# Fitting a minibinder to a LOG family protein

The surface covered by the binder was a largely helical face of a LOG family protein from a Poribacteria bacterium, with hydrophobic side chains in the middle and loops and charged residues at the edges. Every structure and outcome here came from computation, and none from an experiment.

Target sequence: MRVVTVFGSSSVREGTPEWMEAYELGKEIAKAGLVLCNGGFGGTMEAACRGAKEMGGKTIGIITSFVDADKPNPYLDEVIYVPTYLERIERLIERGDAYVVLKGSVGTFSEFFLLWCLIYIGRVERKPVVLMGRGWRRVIGVIREEMLVTDTQFDLLSFAETPKEAVRLILSRL

Starting binder, 79 residues: SSSGLLSKEEMQQALMPVIQQLISIFKKALKKMKKEFEKGEGDEDDIKDLEKLIKDFEKEYKLVKEGDEKGLFKHLMSV

The binder's N-terminal loop lay by target E90 and R123, helix 1 crossed target L86 and F113, helix 2 met target V106, and helix 3 reached target F41, F66 and Y85. Each candidate carried mutations in the binder, made on the running best.

## The two ends of the binder

Candidate 1 combined L5→Y, Q12→W and I19→H. L5 had contacted target E90, R123 and V124, while Q12 and I19 only grazed target L86 and S110. The mutations seemed to diminish predicted affinity and were dropped. No reliable bound structure emerged. Three new rings may have crowded the interface.

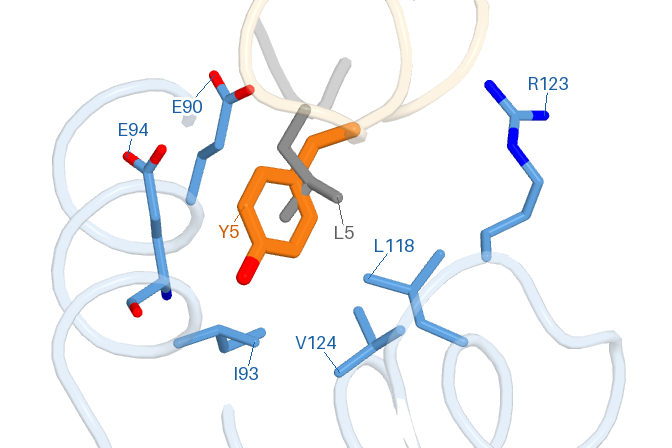
L5→Y near target E90, R123 and V124, with the old side chain gray, the new one orange and target residues blue. These views use one predicted model apiece and draw its polar contacts as dashes; the text follows the consensus of the predictions, so the two can differ.

Candidate 2 was F73→Q alone, in helix 3, where the phenylalanine had rested against target F41, F66 and V67. The variant's predicted grip was far tighter than before, and it became the running best. Q73 kept the contact with F66 and hydrogen-bonded to target T64. This pocket looked aromatic, but it also held a hydroxyl, which an amide could presumably satisfy as a phenyl ring could not.

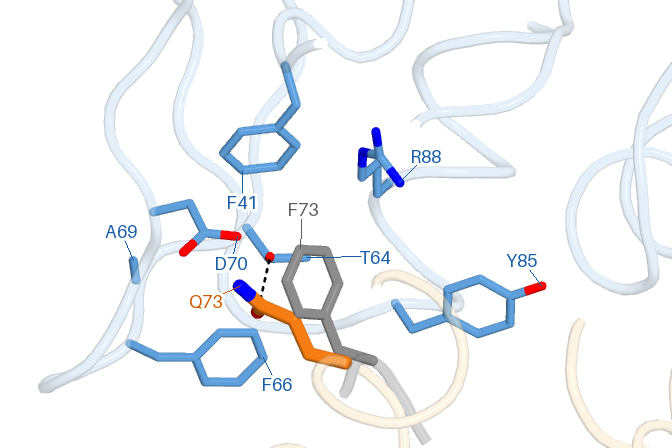
F73→Q among target F41, T64 and F66.

Candidate 3 brought S2→F, V18→L, I19→L and F57→I. V18 had met target F113 and C117, and F57 target V106 and F109; S2 and I19 were marginal contacts. After these mutations, the binder was predicted to hold on far more loosely than the running best. Its placement was uncertain, though reshaping two central hydrophobic contacts may have spoiled the fit.

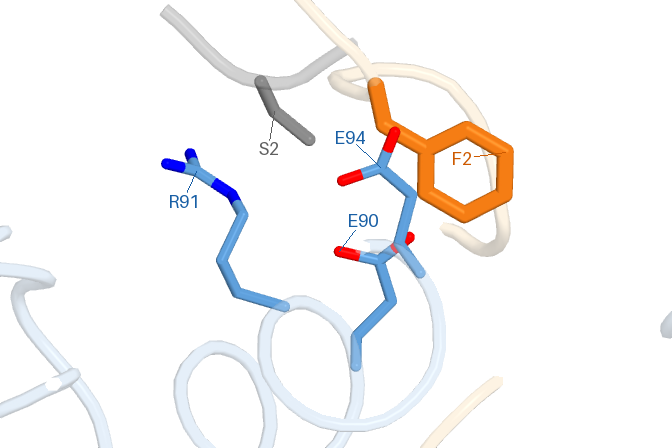
S2→F, overlaid on the earlier pose, near target E90, R91 and E94.

Candidate 4 tested M77→I, where methionine had lain against target S10 and F41. With this mutation, the running best was expected to remain the better binder. I77 made only a backbone hydrogen bond to target S10. The shorter, branched side chain probably lacked the reach for F41.

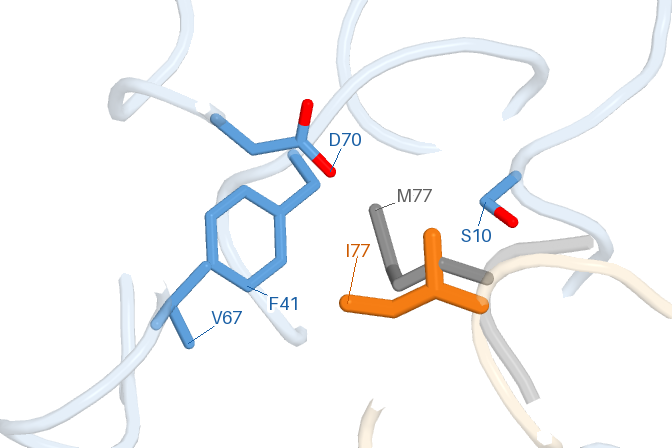
M77→I beside target S10 and F41.

## The central patch and its borders

Candidate 5 joined V18→T, Q21→E, D56→N and the reversion Q73→F. The old residues had touched target F113 and C117, M147, V106, and T64 and F66, respectively. The set seemed to diminish predicted affinity sharply, and no dependable pose was found. Giving up the bond to T64 was a likely cost, given candidate 2, and a hydroxyl at binder position 18 may have added another.

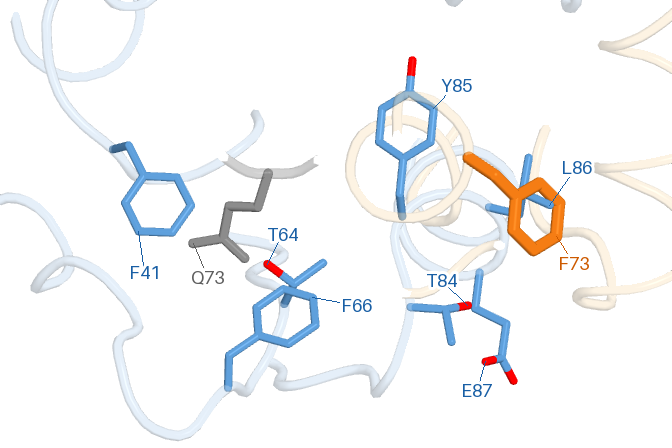
Q73→F, superimposed on the earlier pose, near target F41, T64 and F66.

Candidate 6 carried K8→Q, E36→K, E60→Q and H75→F. K8 had lain along target T84, L86 and E87, and E60 had hydrogen-bonded to target Y85 and S110. H75 brushed target V106, and E36 had no regular partner. The modelled grip was much looser than before. The complex was too uncertain for its contacts to explain why.

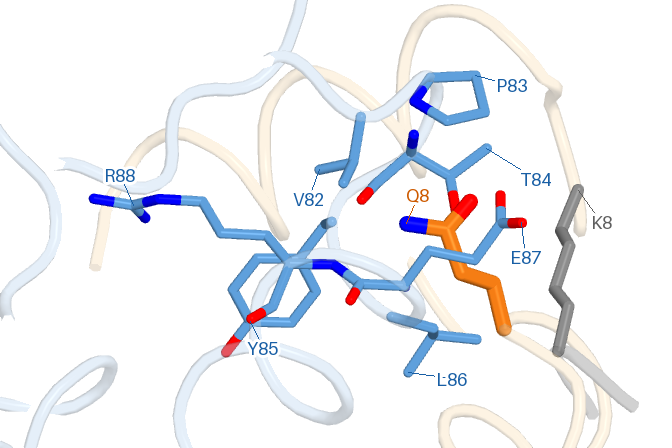
K8→Q, placed on the earlier pose, by target T84, L86 and E87.

Candidate 7 made L5→I, Q21→M and K70→E. L5 had touched target E94 and bonded through the backbone to E90, Q21 had met target M147, and K70 skimmed target F66 and V67. Afterward, the binder was predicted to hold on about as tightly as the running best, which stayed in place. I5 kept the leucine's contacts, M21 shifted to target F113, and E70 met F66. Losses elsewhere, at target Y85 and L86, may have offset any gain.

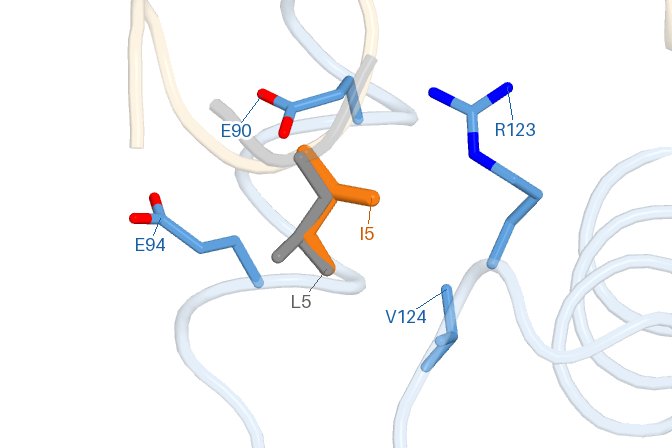
L5→I near target E90 and E94.

Candidate 8 introduced V18→K, L22→Y, K32→R and F57→I. V18 and L22 had shared target F113, F57 had covered target V106 and F109, and K32 had been free. With these mutations, the running best was expected to be by far the better binder. The variant could not be placed reliably. Burying a lysine against this hydrophobic patch was a plausible cause, although F57→I had also appeared in candidate 3.

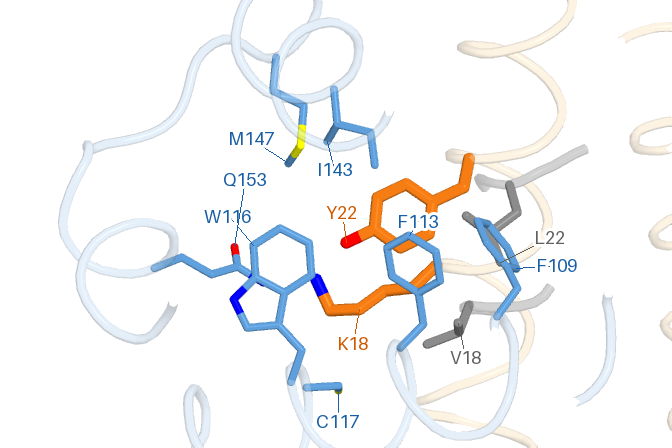
L22→Y and V18→K near target F109, F113 and C117.

Candidate 9 repeated K8→Q, E36→K and E60→Q, now with Q21→M. As before, K8 had spanned target T84, L86 and E87, E60 had bonded to target Y85 and S110, and Q21 had touched target M147. The combination seemed to diminish predicted affinity. Q60 kept both hydrogen bonds and M21 added target F113, but Q8 retained only T84. Losing a positive charge beside E87 may have mattered, though it was not tested alone.

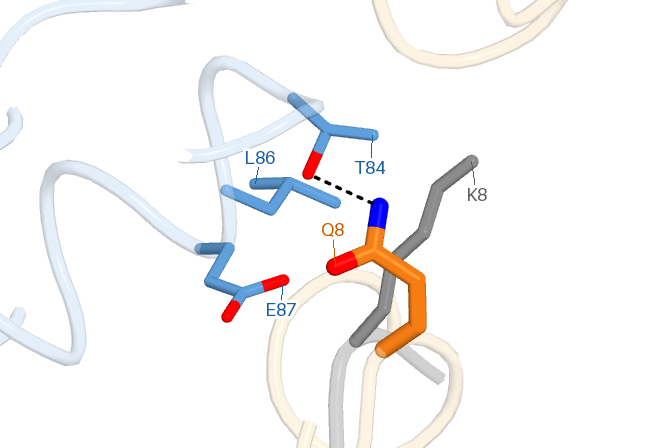
K8→Q alongside target T84, L86 and E87.

## The N-terminal loop and the flanks of helix 1

Candidate 10 comprised L6→R, L53→Y, D56→A and M77→K. L6 had leaned on target L118 and R123, M77 on target S10 and F41, and D56 on target V106, which L53 just reached. The predicted grip was far looser than before. R6 lost its contacts, perhaps repelled by R123, while Y53 and A56 made only faint ones. K77 formed a salt bridge with target D70 but left F41, as I77 had. One new ion pair apparently could not repay the lost packing.

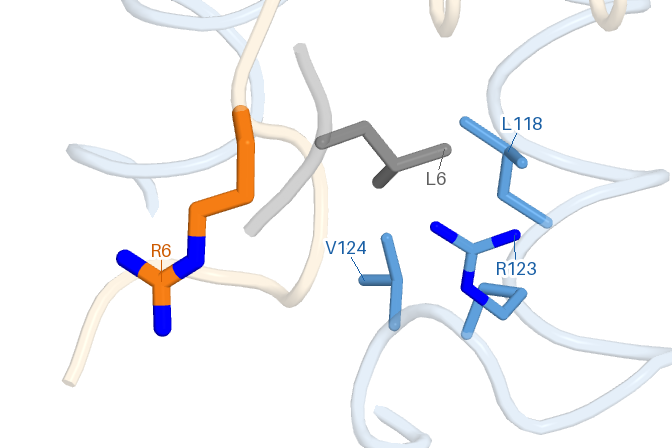
L6→R near target L118, R123 and V124.

Candidate 11 paired L5→I and Q21→M with P17→A and D46→E. L5 had contacted target E90 and E94, and Q21 target M147; the other two had no lasting contact. After these mutations, the binder was predicted to hold on more tightly than the running best, and it took over. I5 nestled among target E90, I93, E94, L118 and V124, adding a backbone bond to R123, while M21 bridged target F113 and M147. Both had featured in candidate 7 without a gain, so context mattered. A17 and E46 stayed off the target, but removing a proline may have steadied helix 1.

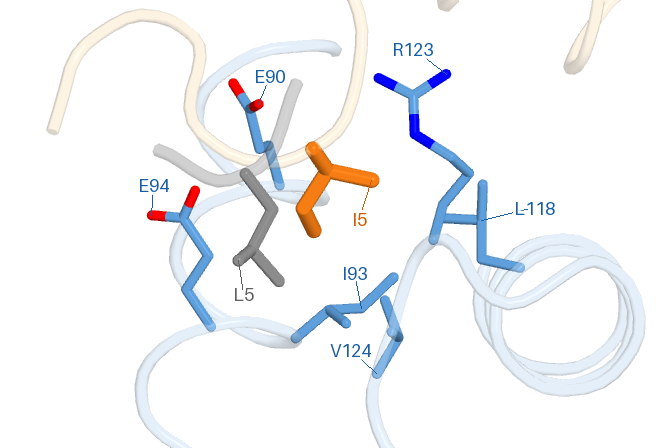
L5→I among target E90, I93, L118 and V124.

Candidate 12 tried S1→H, I5→F, L22→E and D56→Y. I5 had filled the pocket by target I93 and L118, L22 had met target F113, D56 grazed target V106, and S1 was free. With these changes, the running best was expected to remain much the better binder. F5 lost L118, and H1 and Y56 contributed little contact. E22 hydrogen-bonded to target S110 but sat against F109 and F113, where stripping water from a carboxylate probably cost more than the bonds returned.

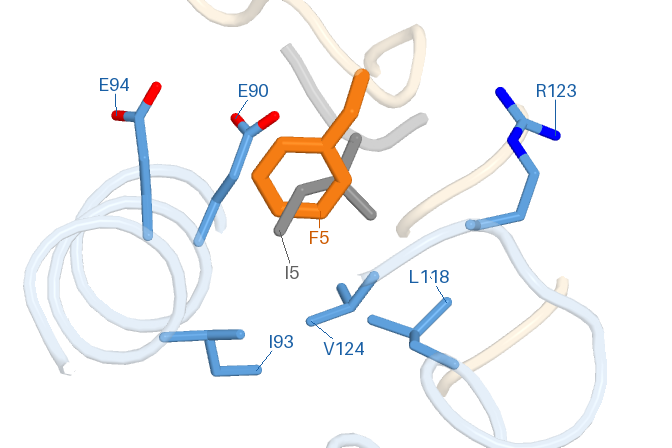
I5→F by target I93, L118 and V124.

Candidate 13 combined I25→V, K70→E and H75→F. I25 had touched target I143 and M147, K70 had met target F66 and formed a salt bridge with D68, and H75 skimmed target V106. The trio seemed to enhance predicted affinity and was carried forward. V25 added target E146, and binder E46 formed a salt bridge with target R138. E70 lost its ion pair, and both it and F75 touched only lightly. A smaller residue 25 may have let helix 1 settle closer, but no mutation was isolated.

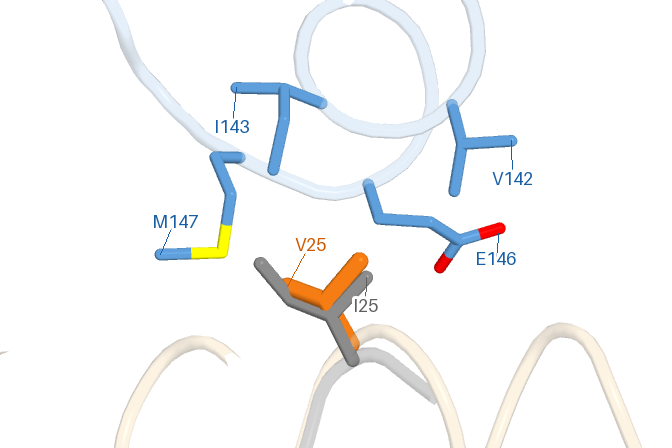
I25→V beside target I143, E146 and M147.

Candidate 14 made I5→V, L22→S, F26→Y and E46→L. I5 had occupied its pocket, L22 and F26 had met target F113 and F109 respectively, and E46 had paired with target R138. The computed grip was far looser than before. V5 kept only target E90, S22 hardly reached the phenylalanines, and L46 lost the salt bridge, although Y26 added target V139. Shrinking two hydrophobic anchors probably left gaps.

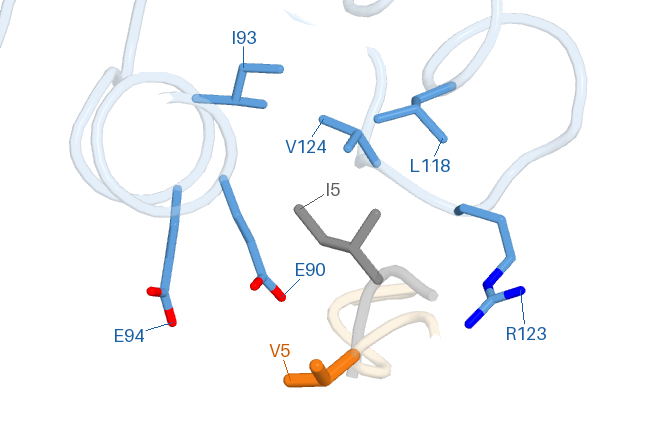
I5→V near target E90, I93 and L118.

## Helix 2 and the length of helix 1

Candidate 15 was E58→K, at a helix 2 position with no stable target contact. After this charge reversal, the binder was predicted to hold on about as tightly as the running best, which was retained. K58 also found no partner, consistent with a position facing solvent.

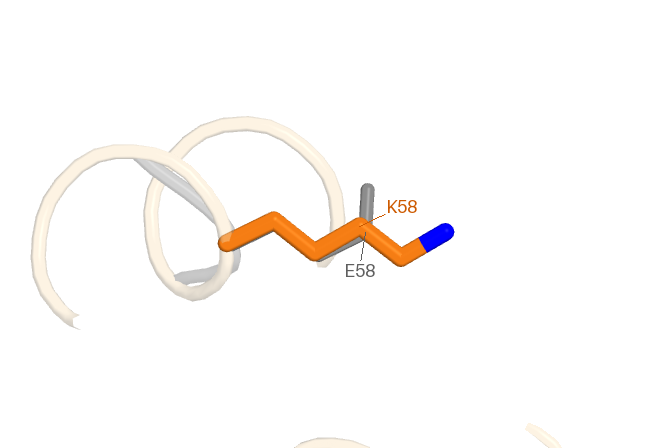
E58→K, with no target residue close enough to be drawn.

Candidate 16 grouped V25→A, E36→K, E58→K and L76→I. V25 had touched target I143, E146 and M147, and L76 target Y85; both glutamates had been free. With these mutations, the running best was expected to be outperformed, and the variant replaced it. A25 kept only M147, but binder F26 gained target V139 and V142, and binder A29 also reached V142. I76 added target G107, while the lysines stayed unengaged. Less bulk at position 25 may again have brought its neighbours closer, though the gain belonged to the group.

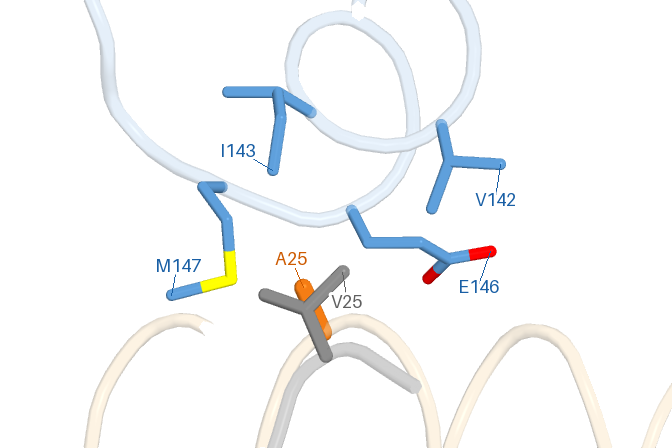
V25→A near target V142, I143 and M147.

Candidate 17 carried L6→V, A14→V, L15→D and L22→F. L6 had met target L118 and R123, A14 brushed target L114, L15 had covered target L86, S110 and L114, and L22 target F109 and F113. The mutations seemed to diminish predicted affinity greatly. V6 and F22 kept their partners, and V14 settled against target L114 and C117. D15, however, placed a charge between target L86 and L114, the likeliest penalty.

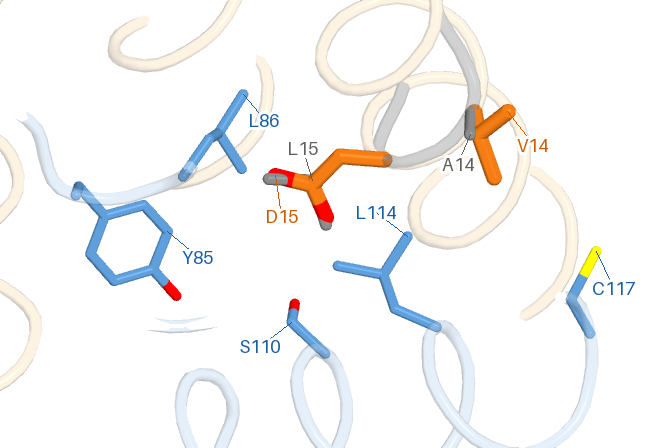
L15→D and A14→V near target L86, L114 and C117.

Candidate 18 was the reversion E46→D, shortening the side chain that had paired with target R138. The predicted grip was no tighter or looser than before, and the running best stood. D46 lost the salt bridge, suggesting that this peripheral ion pair was worth little.

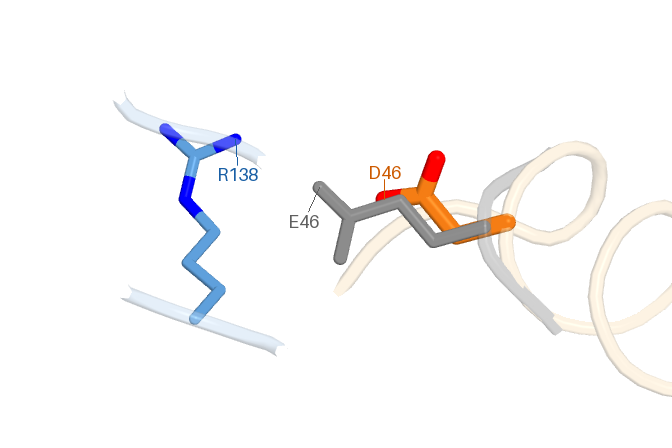
E46→D near target R138.

## The whole interface

The overall best was candidate 16, predicted to bind far better than the start, with a confidently modelled interface. It accumulated the mutations of candidates 2, 11, 13 and 16.

Final binder: SSSGILSKEEMQQALMAVIQMLISAFKKALKKMKKKFEKGEGDEDEIKDLEKLIKDFKKEYKLVKEGDEEGLQKFIMSV

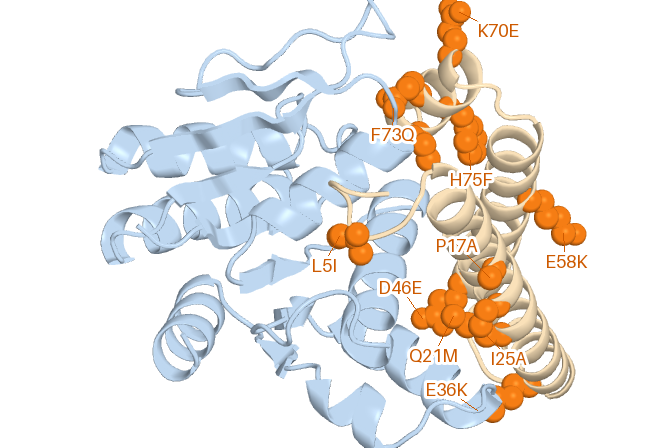
The final complex, with the target pale blue, the binder pale orange and side chains that differ from the start as orange spheres.

The predictions favored a hydrophobic centre: binder L15, V18, M21, L22, F26 and F57 over target L86, V106, F109, F113, L114 and M147. They favored I5 and L6 in the pocket by target L118 and R123, and a small residue at binder position 25, though these preferences came from combined mutations. Single mutations gave the clearest evidence, supporting glutamine at binder position 73, bonded to target T64, and methionine at 77, reaching target F41. Binder E60 supplied a further hydrogen bond, to target S110.

The predictions disfavored candidates with charges at binder positions 6, 15, 18 or 22, an aromatic ring or valine at 5, or isoleucine at 57. Reversing the charge at 58 or removing the salt bridge at 46 made little difference. What they favored was close hydrophobic packing, with polar groups placed where the target could pair with them.